Designing a minibinder against a YopX domain protein

The target is a YopX protein domain-containing protein from a marine sediment metagenome.

Target sequence: MQTVHFVDQGQDFLEWDIEDGKVVGCRPFQGWVWEGTQVHNTDIQPGDILEITTPRGNRTTLNHPVERVEEGQHAEN

Starting binder sequence: NLRREIRRVRRTLRRIERELERVAPGSRPARQFRRAARRALRRAEENQDDERIRRGLAAASLILQLAEIYIQDKLEELQAQ

The predicted pose of the binder on its target:
Amino acid sequence: MQTVHFVDQGQDFLEWDIEDGKVVGCRPFQGWVWEGTQVHNTDIQPGDILEITTPRGNRTTLNHPVERVEEGQHAEN
Amino acid sequence: NLRREIRRVRRTLRRIERELERVAPGSRPARQFRRAARRALRRAEENQDDERIRRGLAAASLILQLAEIYIQDKLEELQAQ
């Protein structure tokens, strides 16, 4: 799982949890429910512009680059 | 200039707020988009540092783009019913 961060201005940051090319979590928006959005980018790095497709098929690019990426760790069992 | 950009983002915010009320009145996502975008824009409006203003505008702009995506999905959902 990768967590990508777009903009950090104290309490006004946005980050997405991406697993298997799909958004599985978004903060700070509790209850933001269009999870399952496809992220077309692979091997996401800082500076990348994400291209997404919503579950209803709307494809677009986000208007702010990824600023930071955190890699998730999975238990081997 | 940054003041012109603030006014432009504010106009977009007002348009998005109207669209959210139309397609998803009272929904939790609509309230969260509105709250987050207003907060980001207010922080930009209250800052004196150009870099902090630009970052607040970037945050507001991204949140408003996400709201536009949500609005489009809701419109298509309504068309499919």
């Amino acid at each position: 799982m990768q967590t990508v961060h777009f903009v950090d201005q104290g309490q006004d940051f946005l980050e997405w949890d991406i697993e298997d090319g799909k958004v599985v979590g978004c903060r700070p928006f509790q209850g933001w429910v269009w999870e399952g959005t496809q992220v077309h980018n692979t091997d996401i790095q800082p500076g990348d512009i994400l291209e997404i497709t919503t579950p209803r098929g709307n494809r677009t690019t986000l208007n702010h680059p990824v600023e930071r990426v955190e890699e998730g760790q999975h238990a081997e069992n | 200039n940054l003041r012109r950009e603030i006014r432009r983002v504010r106009r977009t915010l007002r348009r998005i707020e109207r669209e959210l009320e139309r397609v998803a009145p009272g929904s939790r996502p609509a309230r969260q988009f509105r709250r987050a975008a207003r907060r980001a824009l207010r922080r930009a409006e209250e800052n004196q540092d150009d870099e902090r203003i630009r970052r607040g505008l970037a945050a507001a702009s991204l949140i408003l783009q996400l709201a536009e995506i949500y609005i489009q999905d809701k419109l298509e959902e309504l068309q499919a019913q």

Every structure and binding outcome here is a computational prediction, not a measurement.

Trial 1. A30G and Q32R both fall in the binder's helix 2. A30 has no regular partner, while Q32 lies against target F29 and hydrogen bonds to the backbone of target Q30. Our calculations indicate that the pair is about neutral toward complex formation, so the starting design remains the running best. G30 stays off the interface, and R32 keeps the ring contact without the hydrogen bond, which suggests that bond is dispensable.

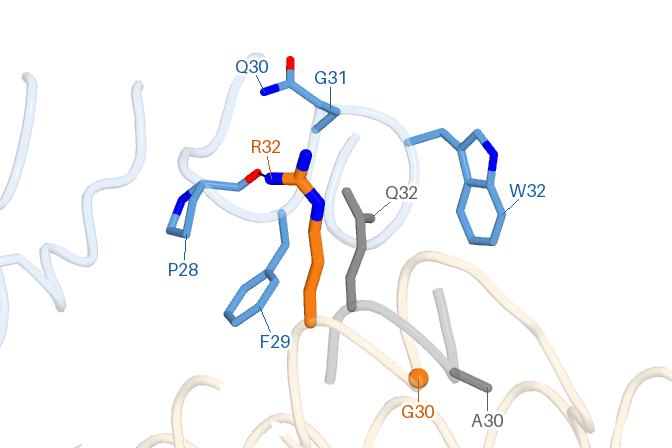
Q32R and A30G near target F29, Q30 and W32, with old side chains in gray, new ones in orange and target residues in blue. Only one of the repeated predictions is pictured each time, with dashes for its possible hydrogen bonds; the discussion ignores those that don't recur across predictions.

Trial 2. Q32F replaces the same glutamine, and A59S changes a helix 3 alanine that touches target V7. With both applied, predicted binding goes down. F32 still meets target F29 and S59 hydrogen bonds to the backbone of target V7, but binder R39 loses its salt bridge to target D12. Burying a hydroxyl may cost more than its bond repays, though either substitution could be responsible.

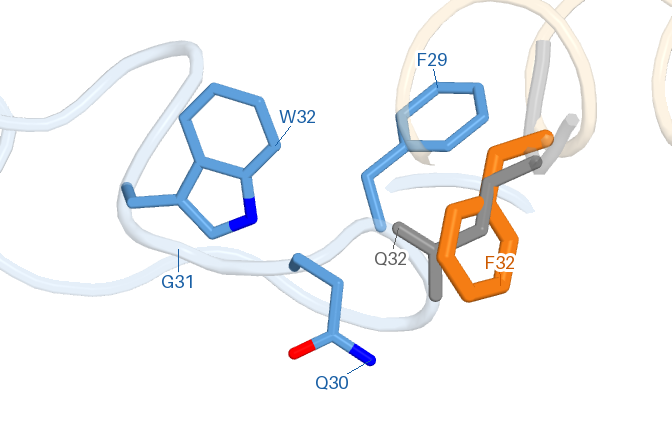
Q32F beside target F29, Q30 and W32.

Trial 3. Q32E, next to target F29, comes with L62M, at a helix 3 leucine resting on target F6 and L14. Predicted affinity turns out essentially unchanged. E32 only grazes the target, while M62 keeps both hydrophobic partners and adds the target's own L62. Flexible, nonpolar methionine seems a reasonable stand-in for leucine, but the running best stays.

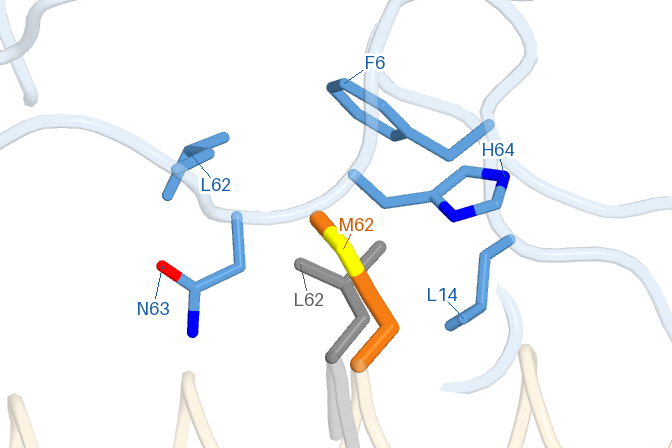
Binder L62M among target F6, L14 and L62.

Trial 4. S61A and D73E are both in helix 3. S61 hydrogen bonds through its backbone to target N63, and D73 bonds to target T54 and N58 while touching target R56. The calculations indicate that this pair favors complex formation, and it becomes the running best. A61 keeps the backbone bond. E73 keeps its partners, adding close contact with target T54 and a bond to the backbone of target R56, and binder Q65 gains a bond to target N63. Glutamate's extra methylene plausibly improves the carboxylate's reach, although S61A may contribute too.

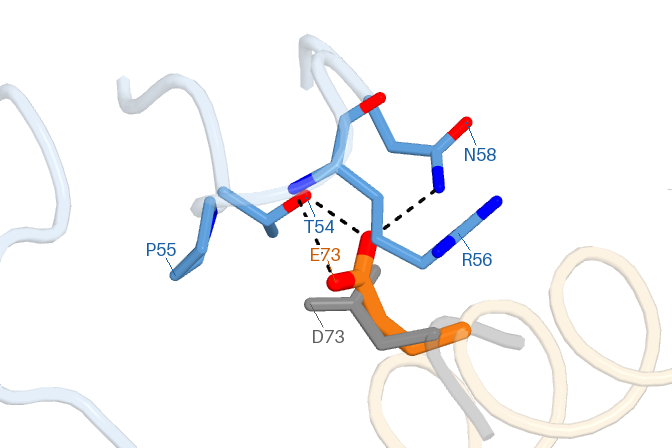
D73E with target T54, R56 and N58.

Trial 5. Q65N shortens a helix 3 glutamine that bonds to the target backbone at T61 and N63 and lies against target L62, and E73Q neutralizes the glutamate facing target T54, R56 and N58. If both are applied, modelled binding drops sharply. N65 no longer reaches target T61 or L62, and Q73 loses its bonds to target N58 and the R56 backbone. Length at 65 and charge at 73 may both matter, but their effects cannot be separated here.

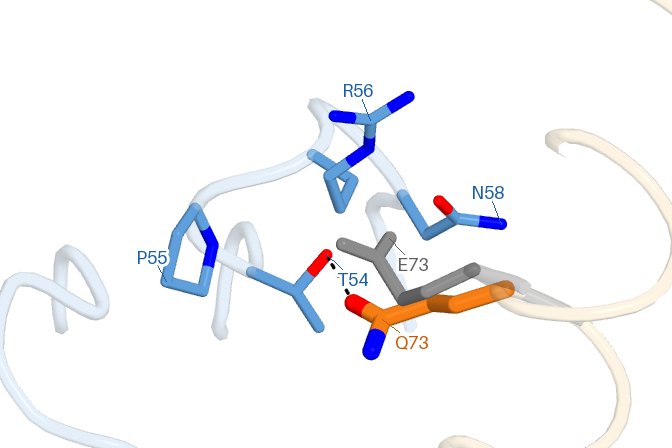
E73Q with target T54, R56 and N58.

Trial 6. R39N replaces a helix 2 arginine paired with target D12, and A59M enlarges the alanine beside target V7. Computed affinity comes out about the same, and neither is kept. N39 loses touch with the target, while M59 spreads across target V7, D12, F13 and L14. The added packing may offset the lost salt bridge, or both may matter little.

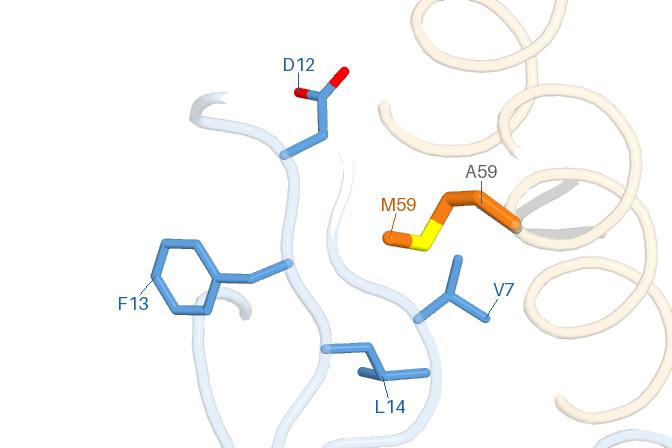
A59M against target V7, D12, F13 and L14.

Trial 7. Q32K alters a residue now only brushing target F29 and Q30, and Q65E puts a charge on the glutamine bonded to target T61 and N63. The calculations indicate that the pair strongly disfavors complex formation. K32 touches target F29, but E65 loses its hydrogen bonds, and binder E73 loses some too. Q65E is the likelier cause: an amide can donate hydrogen bonds to backbone carbonyls, whereas a carboxylate cannot.

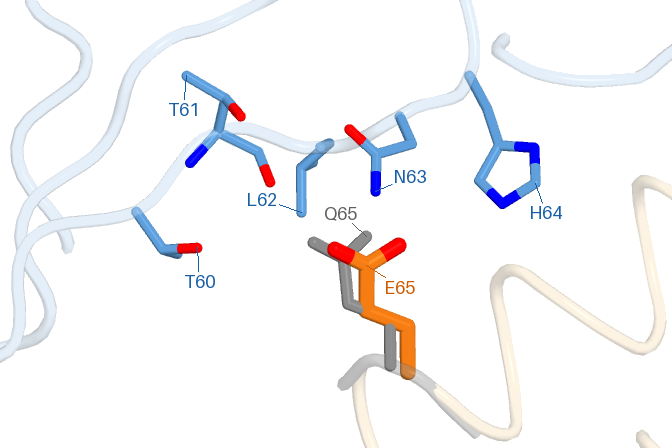
Q65E beside target T61, L62 and N63.

Trial 8. A36D changes a helix 2 alanine lying on target F29, and R55Q replaces a helix 3 arginine that bonds to the backbone of target D8 and pairs with target E67. With these applied, predicted binding stays flat and the running best stands. D36 touches target F13 instead, and Q55 keeps the backbone bond. The salt bridge to target E67 appears to be expendable.

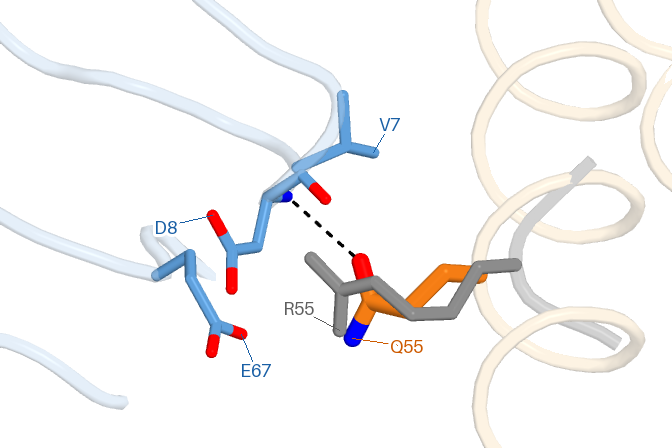
R55Q near target V7, D8 and E67.

Trial 9. P29L replaces a helix 2 proline with no lasting target contact, and R55E reverses the charge facing target D8 and E67. Predicted affinity turns out higher, and both substitutions join the running best. L29 settles against target F29 and W32. E55 sits near the like-charged target D8, but binder R43 now forms a salt bridge with that aspartate, and binder R52 meets target Q9. The gain may come from leucine covering aromatic surface, from the rearranged charges, or from both.

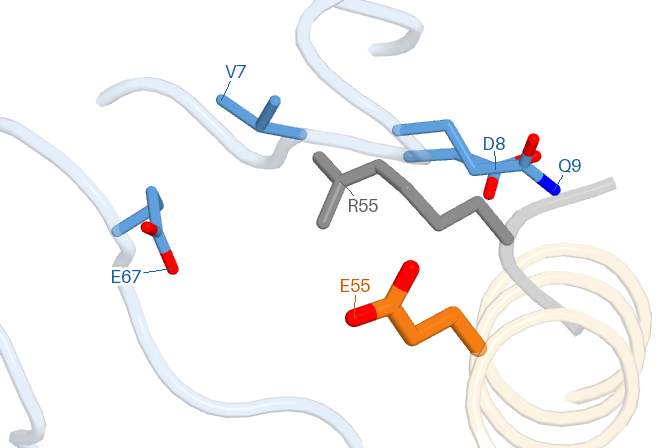
R55E near target D8, Q9 and E67.

Trial 10. R54E and E76R reverse two charges in helix 3. R54 has no regular target partner, while E76 forms a salt bridge with target R56 and a hydrogen bond with target N58. Our calculations indicate that the pair disfavors complex formation. E54 remains off the interface, and R76 hardly reaches either former partner. Placing a positive charge beside target R56 is the probable problem.

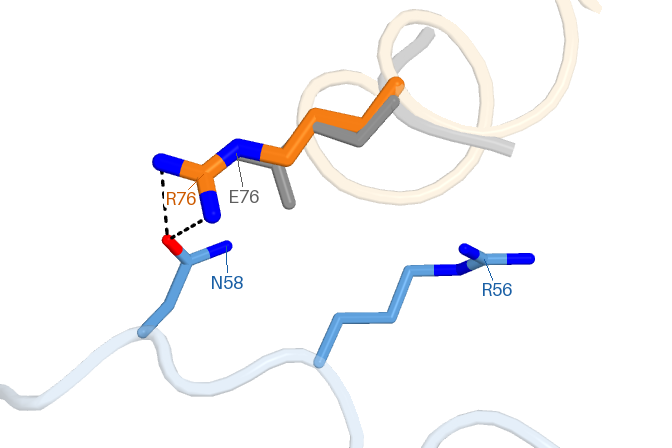
E76R with target R56 and N58.

Trial 11. Q32R, beside target F29, returns with R43E, which changes the helix 2 arginine paired with target D8. When both are applied, predicted binding falls steeply. R32 keeps its ring contact, but E43 leaves the interface, and binder R52 and A59 lose their hold on target Q9 and D8. Since Q32R is tolerated in trial 1, the likely cause is the charge reversal at this acidic patch.

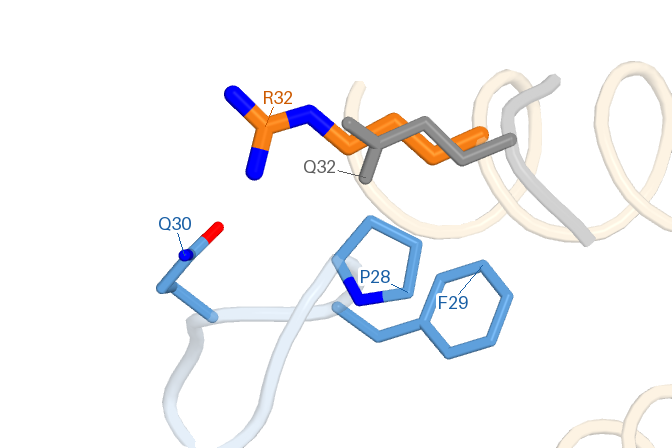
Q32R beside target P28, F29 and Q30.

Trial 12. F33L trims a helix 2 residue touching target F29 and W34, and E76D shortens the glutamate engaging target R56 and N58. Computed affinity comes out higher, making this the running best. L33 retains only target F29 and D76 only the bond to target N58, while binder I69 and E77 gain contact with target T60 and R56, respectively. Smaller side chains may let helix 3 seat better, though the contacts do not clearly explain the gain.

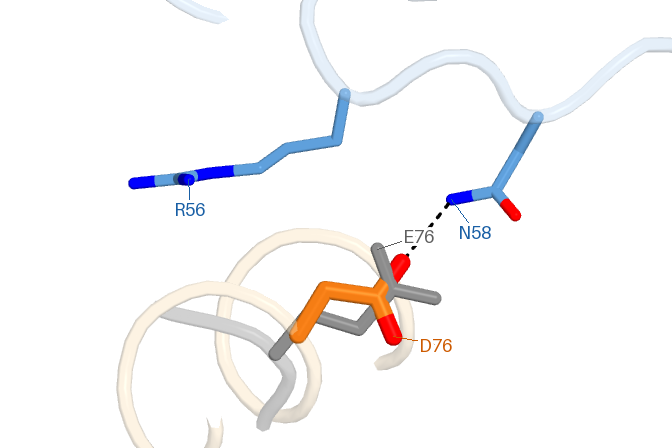
E76D with target R56 and N58.

Trial 13. L29I reshapes the leucine on target F29, and L62Q makes polar the binder leucine nestled among target F6, F13, L62 and H64. The calculations indicate that complex formation is strongly disfavored. I29 slips off its aromatic partner. Q62 bonds to the backbone of target H64 but loses target F13 and L62. An amide probably suits this largely hydrophobic pocket poorly, and the lost packing at 29 may add to the cost.

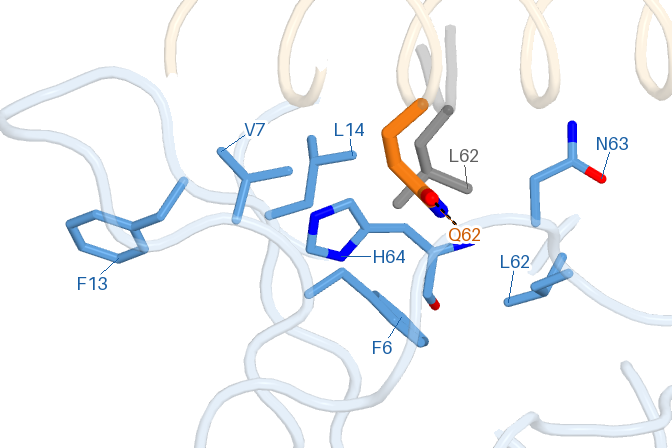
Binder L62Q among target F6, F13, L62 and H64.

Trial 14. V9T lies in helix 1, off the interface, and A59K lengthens the alanine now touching target D8 and F13. With both applied, expected binding holds level, and neither is carried forward. T9 makes no lasting contact, while K59 keeps both partners and adds a salt bridge to target D8. That bridge may only just repay the cost of stripping water from lysine.

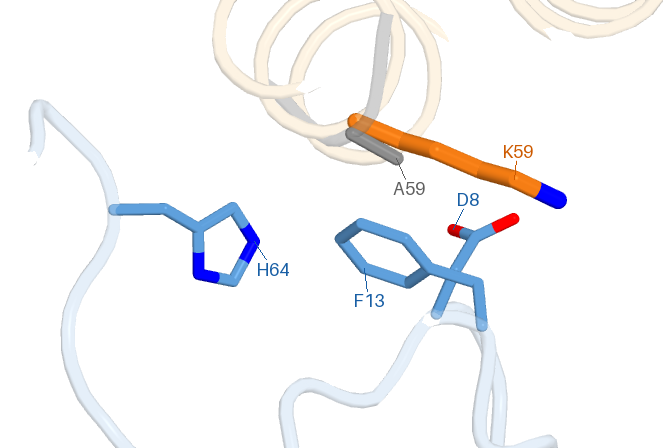
A59K with target D8, F13 and H64.

Trial 15. R52Q and A58S are in helix 3, where R52 leans on target Q9 and A58 skims target H64. Predicted affinity turns out lower. S58 remains at the margin, while binder Q52, N47 and E55 all gain hydrogen bonds with target Q9. These contacts do not explain the decline, a reminder that extra hydrogen bonds need not improve a design.

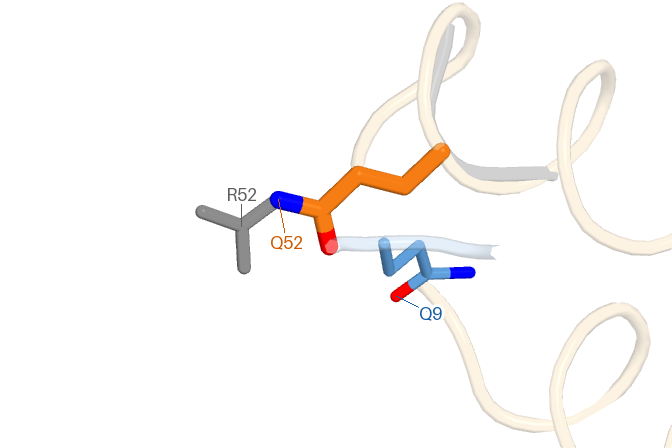
R52Q beside target Q9.

Trial 16. S27T, in a binder loop, and Y70W, in helix 3, both replace residues without a consistent target partner. Our calculations indicate a roughly neutral effect on complex formation, so the running best stays. T27 remains uninvolved, and W70 reaches target W32. That aromatic contact may be too peripheral to help.

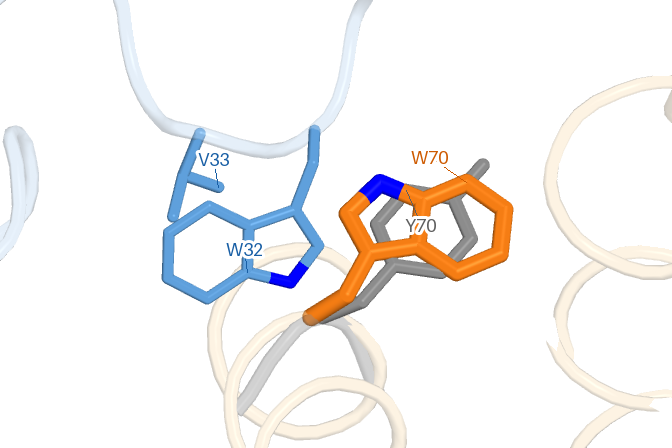
Y70W near target W32 and V33.

Trial 17. E55Q neutralizes the glutamate near target D8 and Q9, and A59H puts a ring where alanine meets target D8 and F13. If both are applied, predicted binding goes down. Q55 scarcely reaches target Q9, H59 shifts to target V7 and D12, and binder R43 trades target D8 for D12. A rigid ring may displace this part of the binder enough to outweigh any relief of charge repulsion.

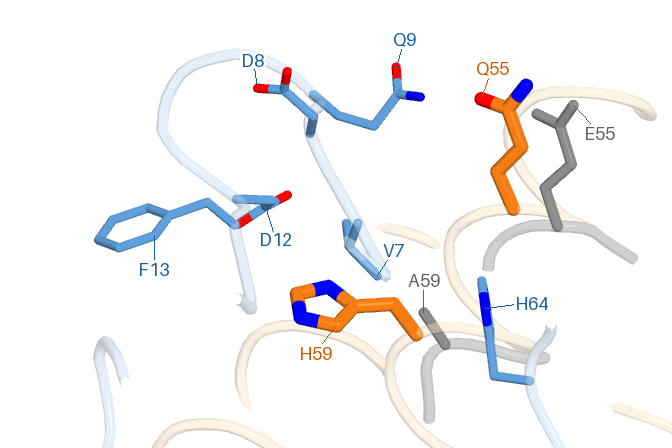
A59H and E55Q near target V7, D8, Q9 and D12.

Trial 18. Y70W returns with E68Q, both at helix 3 positions that make no persistent target contact. Modelled affinity is again about unchanged, and neither is kept. Q68 finds no partner, and W70 once more touches target W32, reinforcing the impression that this contact adds little.

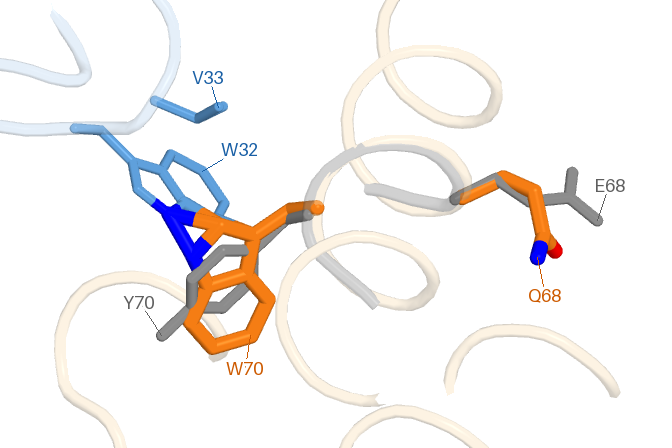
Y70W and E68Q with target W32 and V33.

Trial 19. A61T changes the alanine whose backbone bonds to target N63, and L62I reshapes the binder leucine among target F6, F13, L62 and H64. The calculations indicate that the pair heavily disfavors complex formation. T61 loses the bond, I62 gives up target F13 and L62 while gaining target L14, and binder R43 parts from target D8. Adjacent beta-branched residues, bulky near the backbone and less suited to helices, may disturb how helix 3 sits.

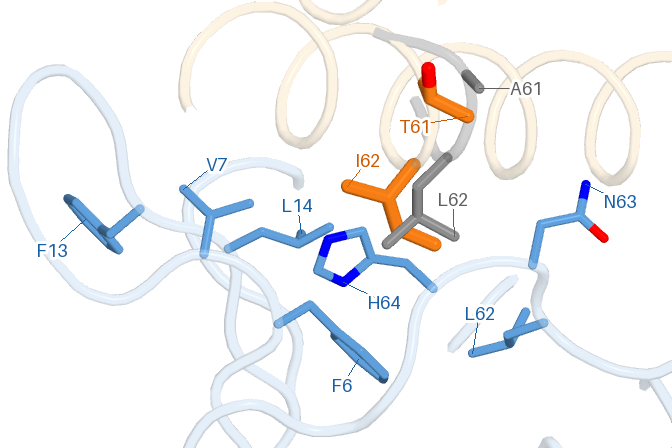
Binder L62I and A61T among target F6, F13, L14, N63 and H64.

The best design overall is the one from trial 12, carrying P29L, F33L, R55E, S61A, D73E and E76D. It is predicted to bind far better than the starting design, and its interface is modelled with confidence.

Final binder sequence: NLRREIRRVRRTLRRIERELERVAPGSRLARQLRRAARRALRRAEENQDDERIREGLAAAALILQLAEIYIQEKLDELQAQ

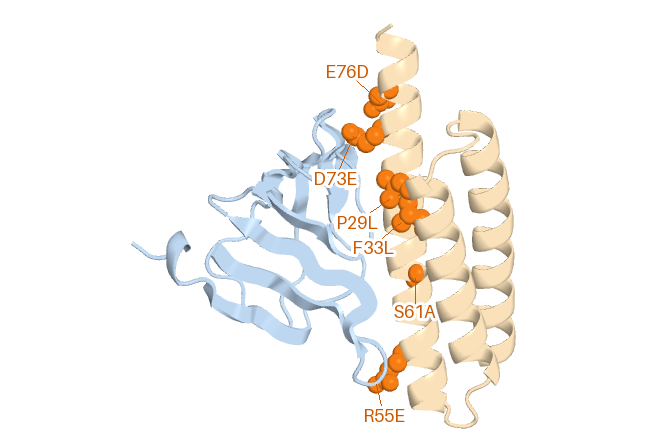
The final complex, with the target in pale blue, the binder in pale orange and side chains that differ from the start as orange spheres.

The predictions favor a binder whose helix 3 carries most of the interface. At its center, binder L62, I63 and L66 cover the hydrophobic surface formed by target F6, F13, L14 and F29. Position 62 appears to need a nonpolar side chain without beta branching, such as leucine or methionine, next to a small residue at 61. Glutamine is favored at 65, where it has the length and donor groups to bond to target T61 and N63. Glutamate at 73 and aspartate at 76 suit the polar patch around target T54, R56 and N58.

On helix 2, the predictions favor leucines at 29 and 33 against target F29, and arginine at 43 facing target D8. Position 32 accepts several polar residues. Back on helix 3, position 59 accepts alanine or a flexible methionine or lysine, whereas designs with serine or histidine there fare worse.

Because the substitutions come in pairs, blame for any one is an inference. Still, the predictions argue most strongly against a polar residue at 62, beta branching at 61 and 62, shortening or charging Q65, neutralizing E73 and placing an acid at 43, and more mildly against arginine at 76.